Interviewer: What is the target?

Designer: It is a DUF1840 domain-containing protein from Comamonadaceae, possibly just one domain of it, and the binder is an 86-residue minibinder. Every structure and outcome here comes from a prediction model, with no binding measured.

Interviewer: Here is the target sequence: MLYKFKSKVASDVIMLEPNGRQILALWGRTGEESLRKGILLAADMPVAISALEEAIAKEEAQRAQAALEAQEKGEDTTPTGVSLRQRATPLLDMARRSMAAGKDITWGV

And here is the starting binder: GLRMSKKGARKFLELQFDEYGKSMGLSEKEKERKIDFALKEYKAKDMDEDEAREIIVKLFDKIGIFLNSKKLDEAYEIFSAIAKSQ

In silico complex, binder last:
Amino acid sequence: MLYKFKSKVASDVIMLEPNGRQILALWGRTGEESLRKGILLAADMPVAISALEEAIAKEEAQRAQAALEAQEKGEDTTPTGVSLRQRATPLLDMARRSMAAGKDITWGV
Amino acid sequence: GLRMSKKGARKFLELQFDEYGKSMGLSEKEKERKIDFALKEYKAKDMDEDEAREIIVKLFDKIGIFLNSKKLDEAYEIFSAIAKSQ
Repeated sequence: MLYKFKSKVASDVIMLEPNGRQILALWGRTGEESLRKGILLAADMPVAISALEEAIAKEEAQRAQAALEAQEKGEDTTPTGVSLRQRATPLLDMARRSMAAGKDITWGV
Repeated sequence: GLRMSKKGARKFLELQFDEYGKSMGLSEKEKERKIDFALKEYKAKDMDEDEAREIIVKLFDKIGIFLNSKKLDEAYEIFSAIAKSQ
């Protein structure tokens, strides 16, 4: 199924359920009710943005290390698939706009 | 319902790159690779509107184009038109 994240100050963000669950877990939502519907309050945007940025930086470091190891073995270093930065960027933009405007982000409502 | 052939899905993705690909800075070779990747395991099936929308989002996720509701609605109209023209 699809997630739809909404804010009054940004276009909504549509993503596949596994991708949305990944983001929501980074925001501390792990129970089925909170994964199905919820709210990220404007006051919590700084922590939510930092959580996304930290997860992105961690994945980039892991991918960079994996690429170095593949290069040392003479293996293909071409990146595979869409990165967390690519998938999370629309929500980062929404969260930053929402923080600046004092607006919440919702899903499932 | 709708049924979209692999050939139709390729045409759909090519049209979407024409609309969005300029901002992505991709060469024609890079676009072809992303489309080939997105369609690697694509199989035509009968689908309702909700299933078609989910497939569109899956294809766009594989090529790195992300959608809001308005863009998904627009993509669905194009997808549906191609499917009906087959």

Where is the site?

Designer: It spans the target's strand residues L2, K4, V13, I14 and L16, loop residues including M1, S11, D12 and V82, and helical residues N19, Q86, R87 and P90. The binder meets it with helix 3, strand 1, a loop and helix 4. The binder's D61 lies against the target's L16, hydrogen bonds to N19 and forms a salt bridge with R87. Each candidate is compared with the parent, the best design so far.

Interviewer: The binder's L67, in strand 1, makes a backbone hydrogen bond with the target's I14. What does L67E do?

Designer: It is predicted to weaken binding, and the mutation is dropped. The model cannot place this candidate with confidence. Glutamate has the same backbone groups, so the trouble is probably its charge beside a hydrophobic target residue, or the loss of leucine's support for the strand.

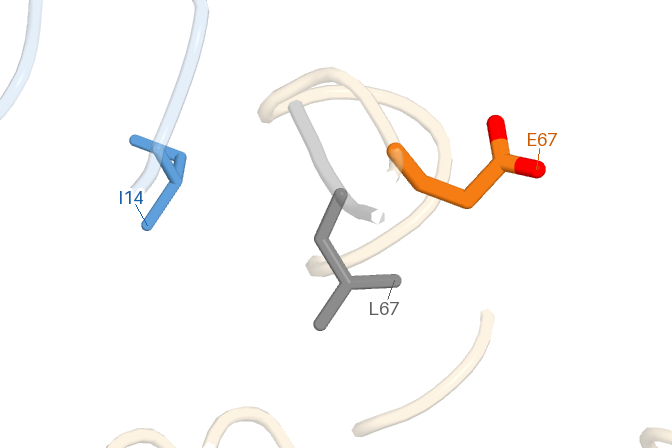
L67E near the target's I14, with the old side chain in gray, the new one in orange and the target in blue. The close-ups each come from a single predicted structure, whose polar contacts are dashed; the text counts only contacts that most of the models share.

Interviewer: K58, in binder helix 3, rests against the target's L16. What about K58R?

Designer: Predicted binding is about the same, so the parent stays. Arginine also rests on L16, and the binder's L72 picks up contact with the target's I14. Both long side chains can presumably offer L16 a hydrocarbon stem.

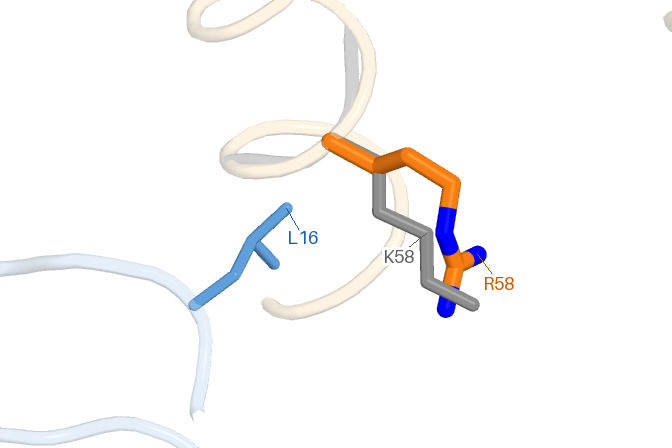
K58R and the target's L16.

Interviewer: The binder's loop residue N68 touches the target's S11 and D12. How does N68L fare?

Designer: It is computed to be highly unfavorable and is discarded. No reliable binding arrangement emerges. Leucine is close to asparagine in size, but may be a poor match for these polar neighbors or for the shape of the binder's loop.

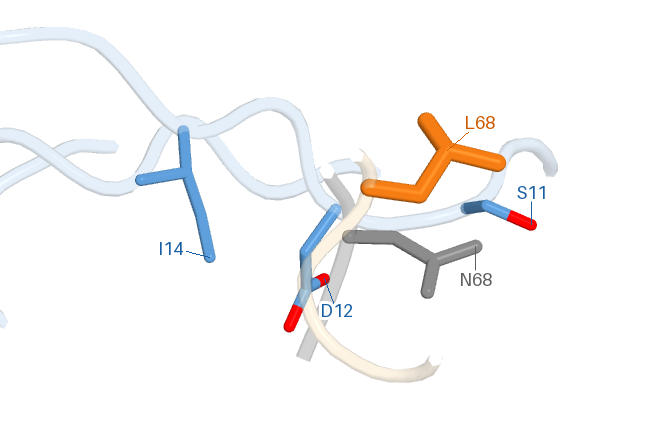
N68L with the target's S11, D12 and I14.

Interviewer: Suppose K58Y puts a ring where the lysine meets the target's L16?

Designer: The effect is computed to be roughly neutral, and lysine stays. Tyrosine touches L16, while the binder's D61 loses its contact with that residue. The extra bulk seems to add nothing overall.

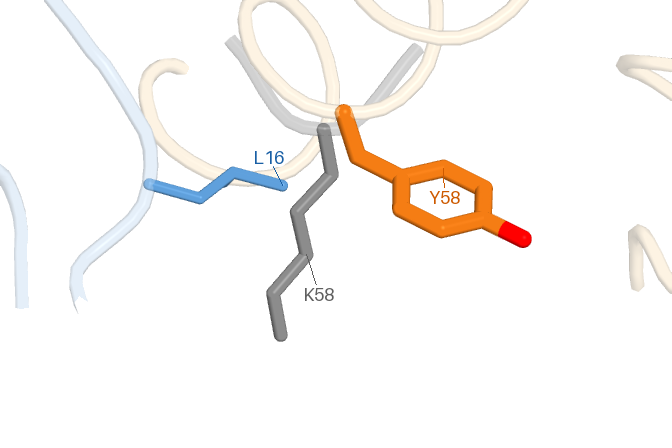
K58Y beside the target's L16.

Interviewer: E54, also in binder helix 3, hydrogen bonds to the backbone of the target's M1. What happens with E54Y?

Designer: This mutation is predicted to strengthen binding, and the candidate becomes the parent. The hydrogen bond goes, and the ring lies against the target's M1, L2 and L16. Covering those nonpolar side chains is probably worth more than a hydrogen bond at the chain's end, where water can compete.

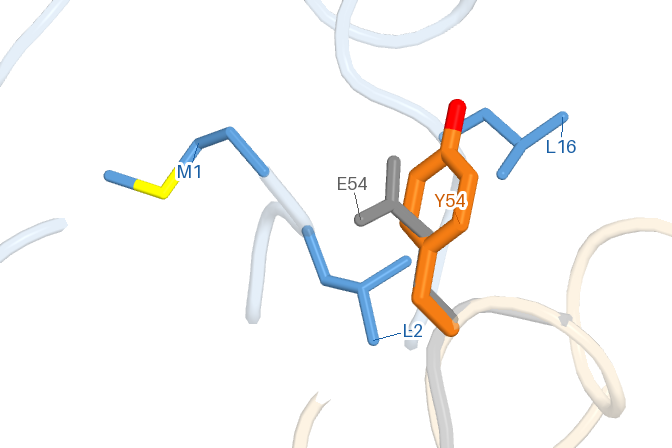
E54Y with the target's M1, L2 and L16.

Interviewer: In this parent, the binder's strand residue F66 contacts the target's V82, Q86, R87 and P90. What does F66I do?

Designer: It is predicted to improve binding, so it is carried forward with Y54. Isoleucine touches only R87 and P90. Its compact shape may fit better against the arginine stem and proline ring, and side chains that branch at the beta carbon, next to the backbone, generally suit strands.

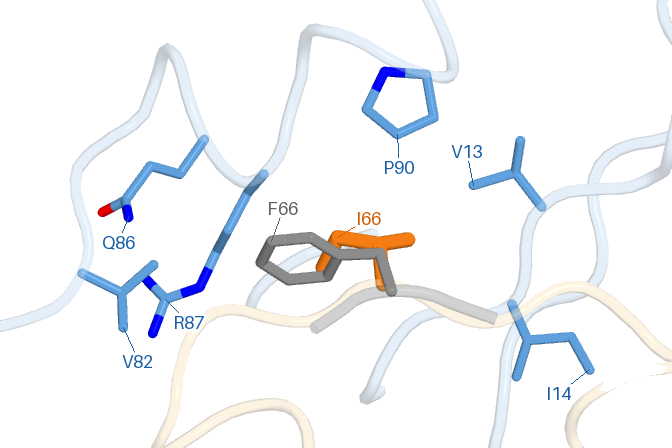
F66I among the target's V13, I14, V82, Q86, R87 and P90.

Interviewer: F60, in binder helix 3, has no consistent contact with the target. And F60N?

Designer: The candidate is predicted to bind better and is the new parent. Asparagine makes no lasting contact either, so the interface doesn't explain the gain. An indirect effect on how the helix sits is possible.

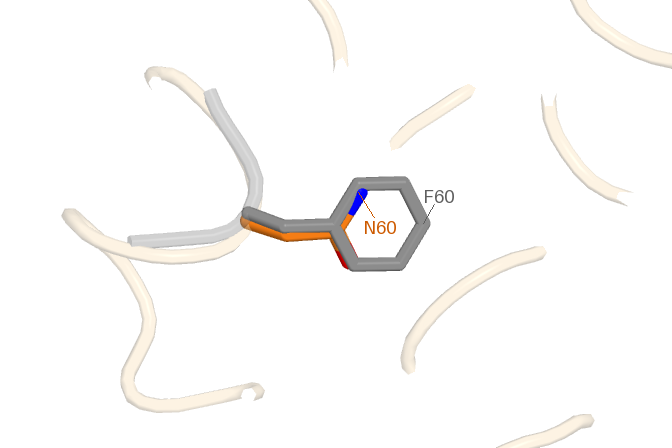
F60N, with no target residue close enough to draw.

Interviewer: D18, in binder helix 1, also lacks a regular partner on the target. What about D18E?

Designer: Predicted binding is essentially unchanged, and aspartate stays. Glutamate keeps the charge and likewise finds no partner, which probably leaves the interface as it was.

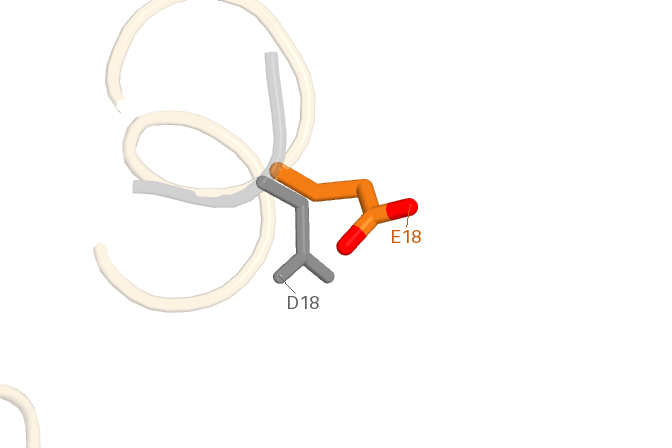
D18E, with no target residue within drawing range.

Interviewer: What if K58L replaces the lysine on the target's L16 with a purely hydrophobic residue?

Designer: That is computed to make little difference, so it isn't adopted. Leucine keeps the L16 contact. With lysine, arginine, tyrosine and leucine all faring alike, this looks like a tolerant position at the rim of the interface.

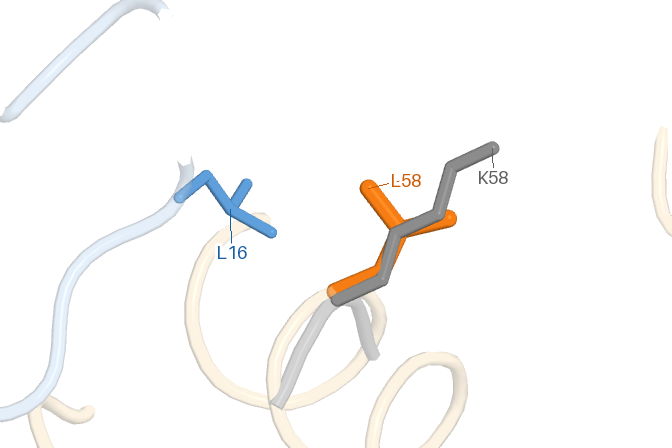
K58L next to the target's L16.

Interviewer: Its neighbor V57 nestles against the target's L2, I14 and L16. How does V57S turn out?

Designer: It is predicted to impair binding severely, and valine stays. The model no longer settles on a trustworthy complex. Serine is smaller and polar, so it would probably leave a gap in this hydrophobic cluster and bury a hydroxyl with no partner.

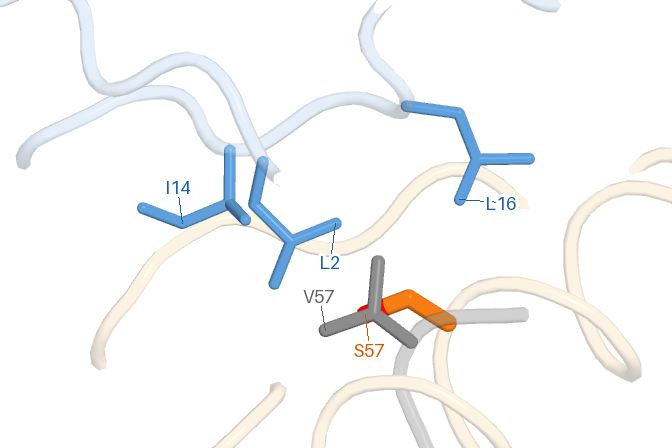
V57S facing the target's L2, I14 and L16.

Interviewer: The binder's I66 sits on the target's R87 and P90. What does I66L do?

Designer: The candidate is predicted to bind far worse and is set aside. Leucine still touches R87 and P90, and the binder's Y54 even regains a contact with M1 that the parent lacks. The contacts don't account for the loss. Leucine branches one carbon farther out, which may spoil the fit or support the strand less well.

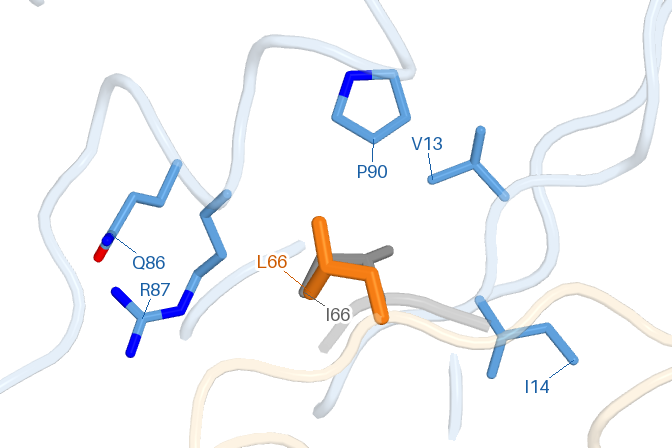
I66L with the target's V13, I14, Q86, R87 and P90.

Interviewer: Back at the binder's N68, beside the target's S11 and D12, what comes of N68R?

Designer: It is predicted to weaken binding sharply, so asparagine remains. Arginine touches the target's S11 and V13, hydrogen bonds to the S11 backbone and forms a salt bridge with D93. However, the binder's S69 loses its hydrogen bond to the target's K4, and its backbone bonding with D12 rearranges. The new contacts may come at the cost of the loop's original geometry.

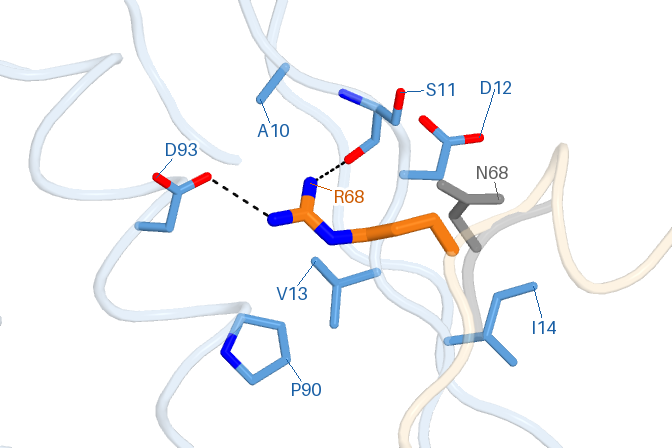
N68R with nearby target residues, including S11, D12, V13 and D93.

Interviewer: L72, in binder helix 4, leans on the target's I14. What about L72I?

Designer: It is computed to be strongly unfavorable and is not kept. Isoleucine still reaches I14, but the binder's S69 loses its backbone hydrogen bond with the target's D12. Beta branching is less comfortable in a helix and may shift this segment.

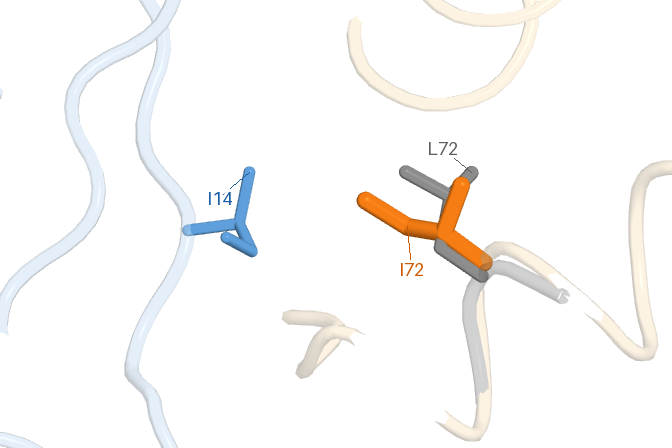
L72I against the target's I14.

Interviewer: N68D keeps the shape of the asparagine that touches the target's S11 and D12. What is the result?

Designer: It is predicted to impair binding, and the parent stands. Aspartate keeps those contacts but puts a negative charge close to D12, so repulsion is the likely cost. Taken with leucine and arginine, this suggests that the position prefers something small, polar and neutral.

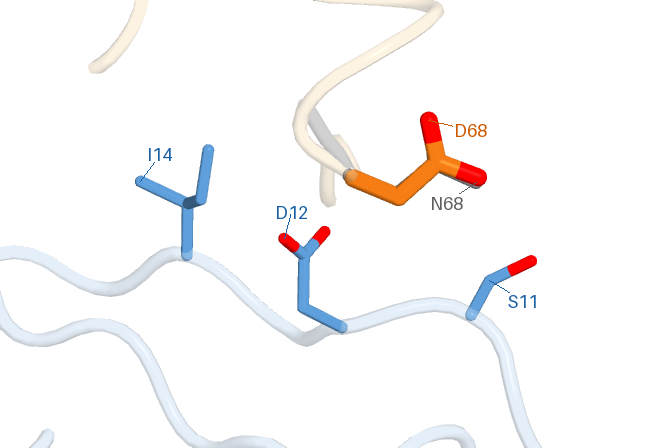
N68D near the target's S11, D12 and I14.

Interviewer: I55, in binder helix 3, makes no sustained contact with the target. What does I55E do?

Designer: The mutation is computed to be favorable and joins Y54, N60 and I66 in the parent. Glutamate doesn't engage the target either, and the binder's K58 loses contact with L16, so the contacts offer no explanation. Glutamate may simply suit this part of the helix better.

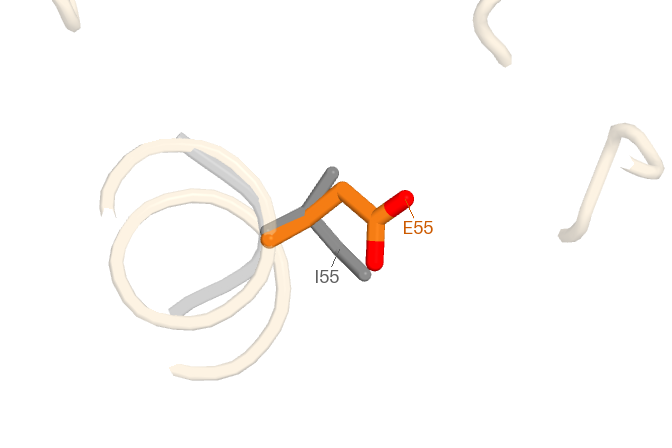
I55E, with no target residue near enough to show.

Interviewer: In this parent, I66F would restore the ring where isoleucine meets the target's R87 and P90. How does it fare?

Designer: It is predicted to bind worse, so isoleucine stays. Phenylalanine touches the target's V82, Q86 and R87, and here misses P90. The earlier phenylalanine did reach P90 and was still outdone, so shape or strand preference is a likelier explanation than that contact alone.

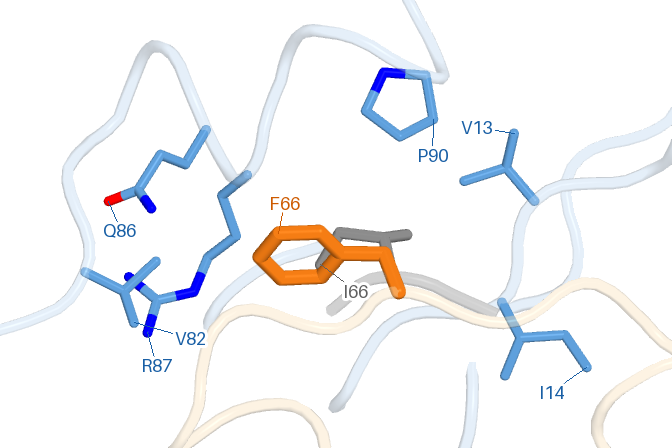
I66F among the target's V13, I14, V82, Q86, R87 and P90.

Interviewer: S69, in binder helix 4, hydrogen bonds to the target's K4 and D12, and bonds to D12 through its backbone too. What about S69Y?

Designer: It is predicted to weaken binding greatly and is rejected. The model gives no dependable placement for the binder. Tyrosine has a hydroxyl too, but carries it much farther out, on a ring that probably crowds this polar spot.

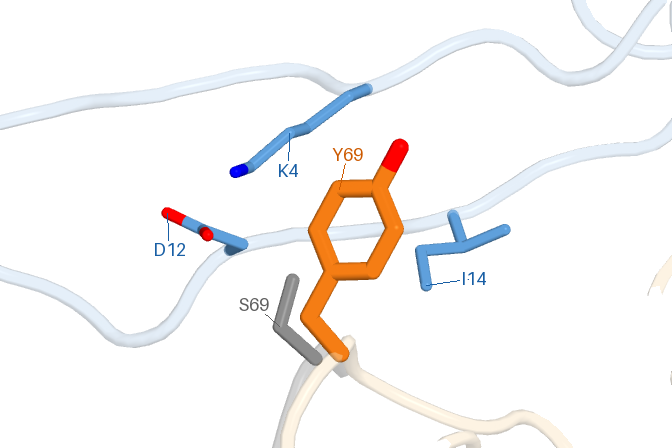
S69Y with the target's K4, D12 and I14.

Interviewer: The binder's Y54 now lies on the target's L2 and L16. What happens with Y54E?

Designer: The reversal is computed to be unfavorable, and tyrosine stays. Glutamate recovers the hydrogen bond to the target's M1 backbone but gives up the hydrophobic contacts. That supports the idea that nonpolar coverage matters more here.

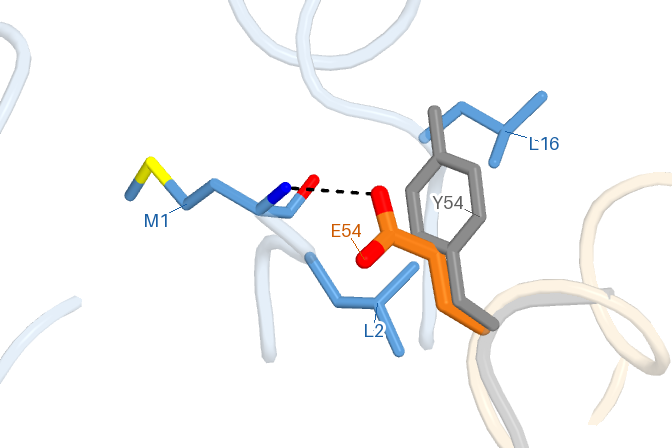
Y54E with the target's M1, L2 and L16.

Interviewer: Which design comes out best overall?

Designer: The one carrying E54Y, I55E, F60N and F66I. It is predicted to bind far better than the start, and the model is confident in its interface. Its sequence is: GLRMSKKGARKFLELQFDEYGKSMGLSEKEKERKIDFALKEYKAKDMDEDEARYEIVKLNDKIGIILNSKKLDEAYEIFSAIAKSQ

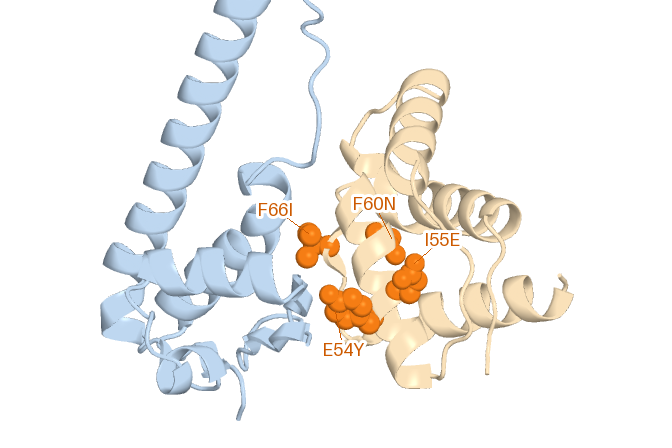
The final complex, with the target in pale blue, the binder in pale orange and the side chains that differ from the start as orange spheres.

Interviewer: So what does this target want from a binder?

Designer: The predictions favor hydrophobic cover for the target's L2, I14 and L16, supplied by the binder's aromatic Y54, compact V57 and helical L72. In the binder's strand, they favor L67, whose backbone pairs with the target's I14, and beta-branched I66 against R87 and P90. The binder's D61 keeps its bonds to the target's N19 and R87, though no mutation tests it.

Around the target's K4, S11 and D12, the model prefers small, neutral, polar side chains, the binder's N68 and S69. Binder position 58 tolerates variety, while E55 and N60 help for reasons the contacts don't reveal.

The predictions argue against serine at binder position 57, glutamate at 54 or 67, charge or a hydrophobic side chain at 68, and bulk at 69. They also disfavor phenylalanine at 66, and treating leucine and isoleucine as interchangeable at either 66 or 72.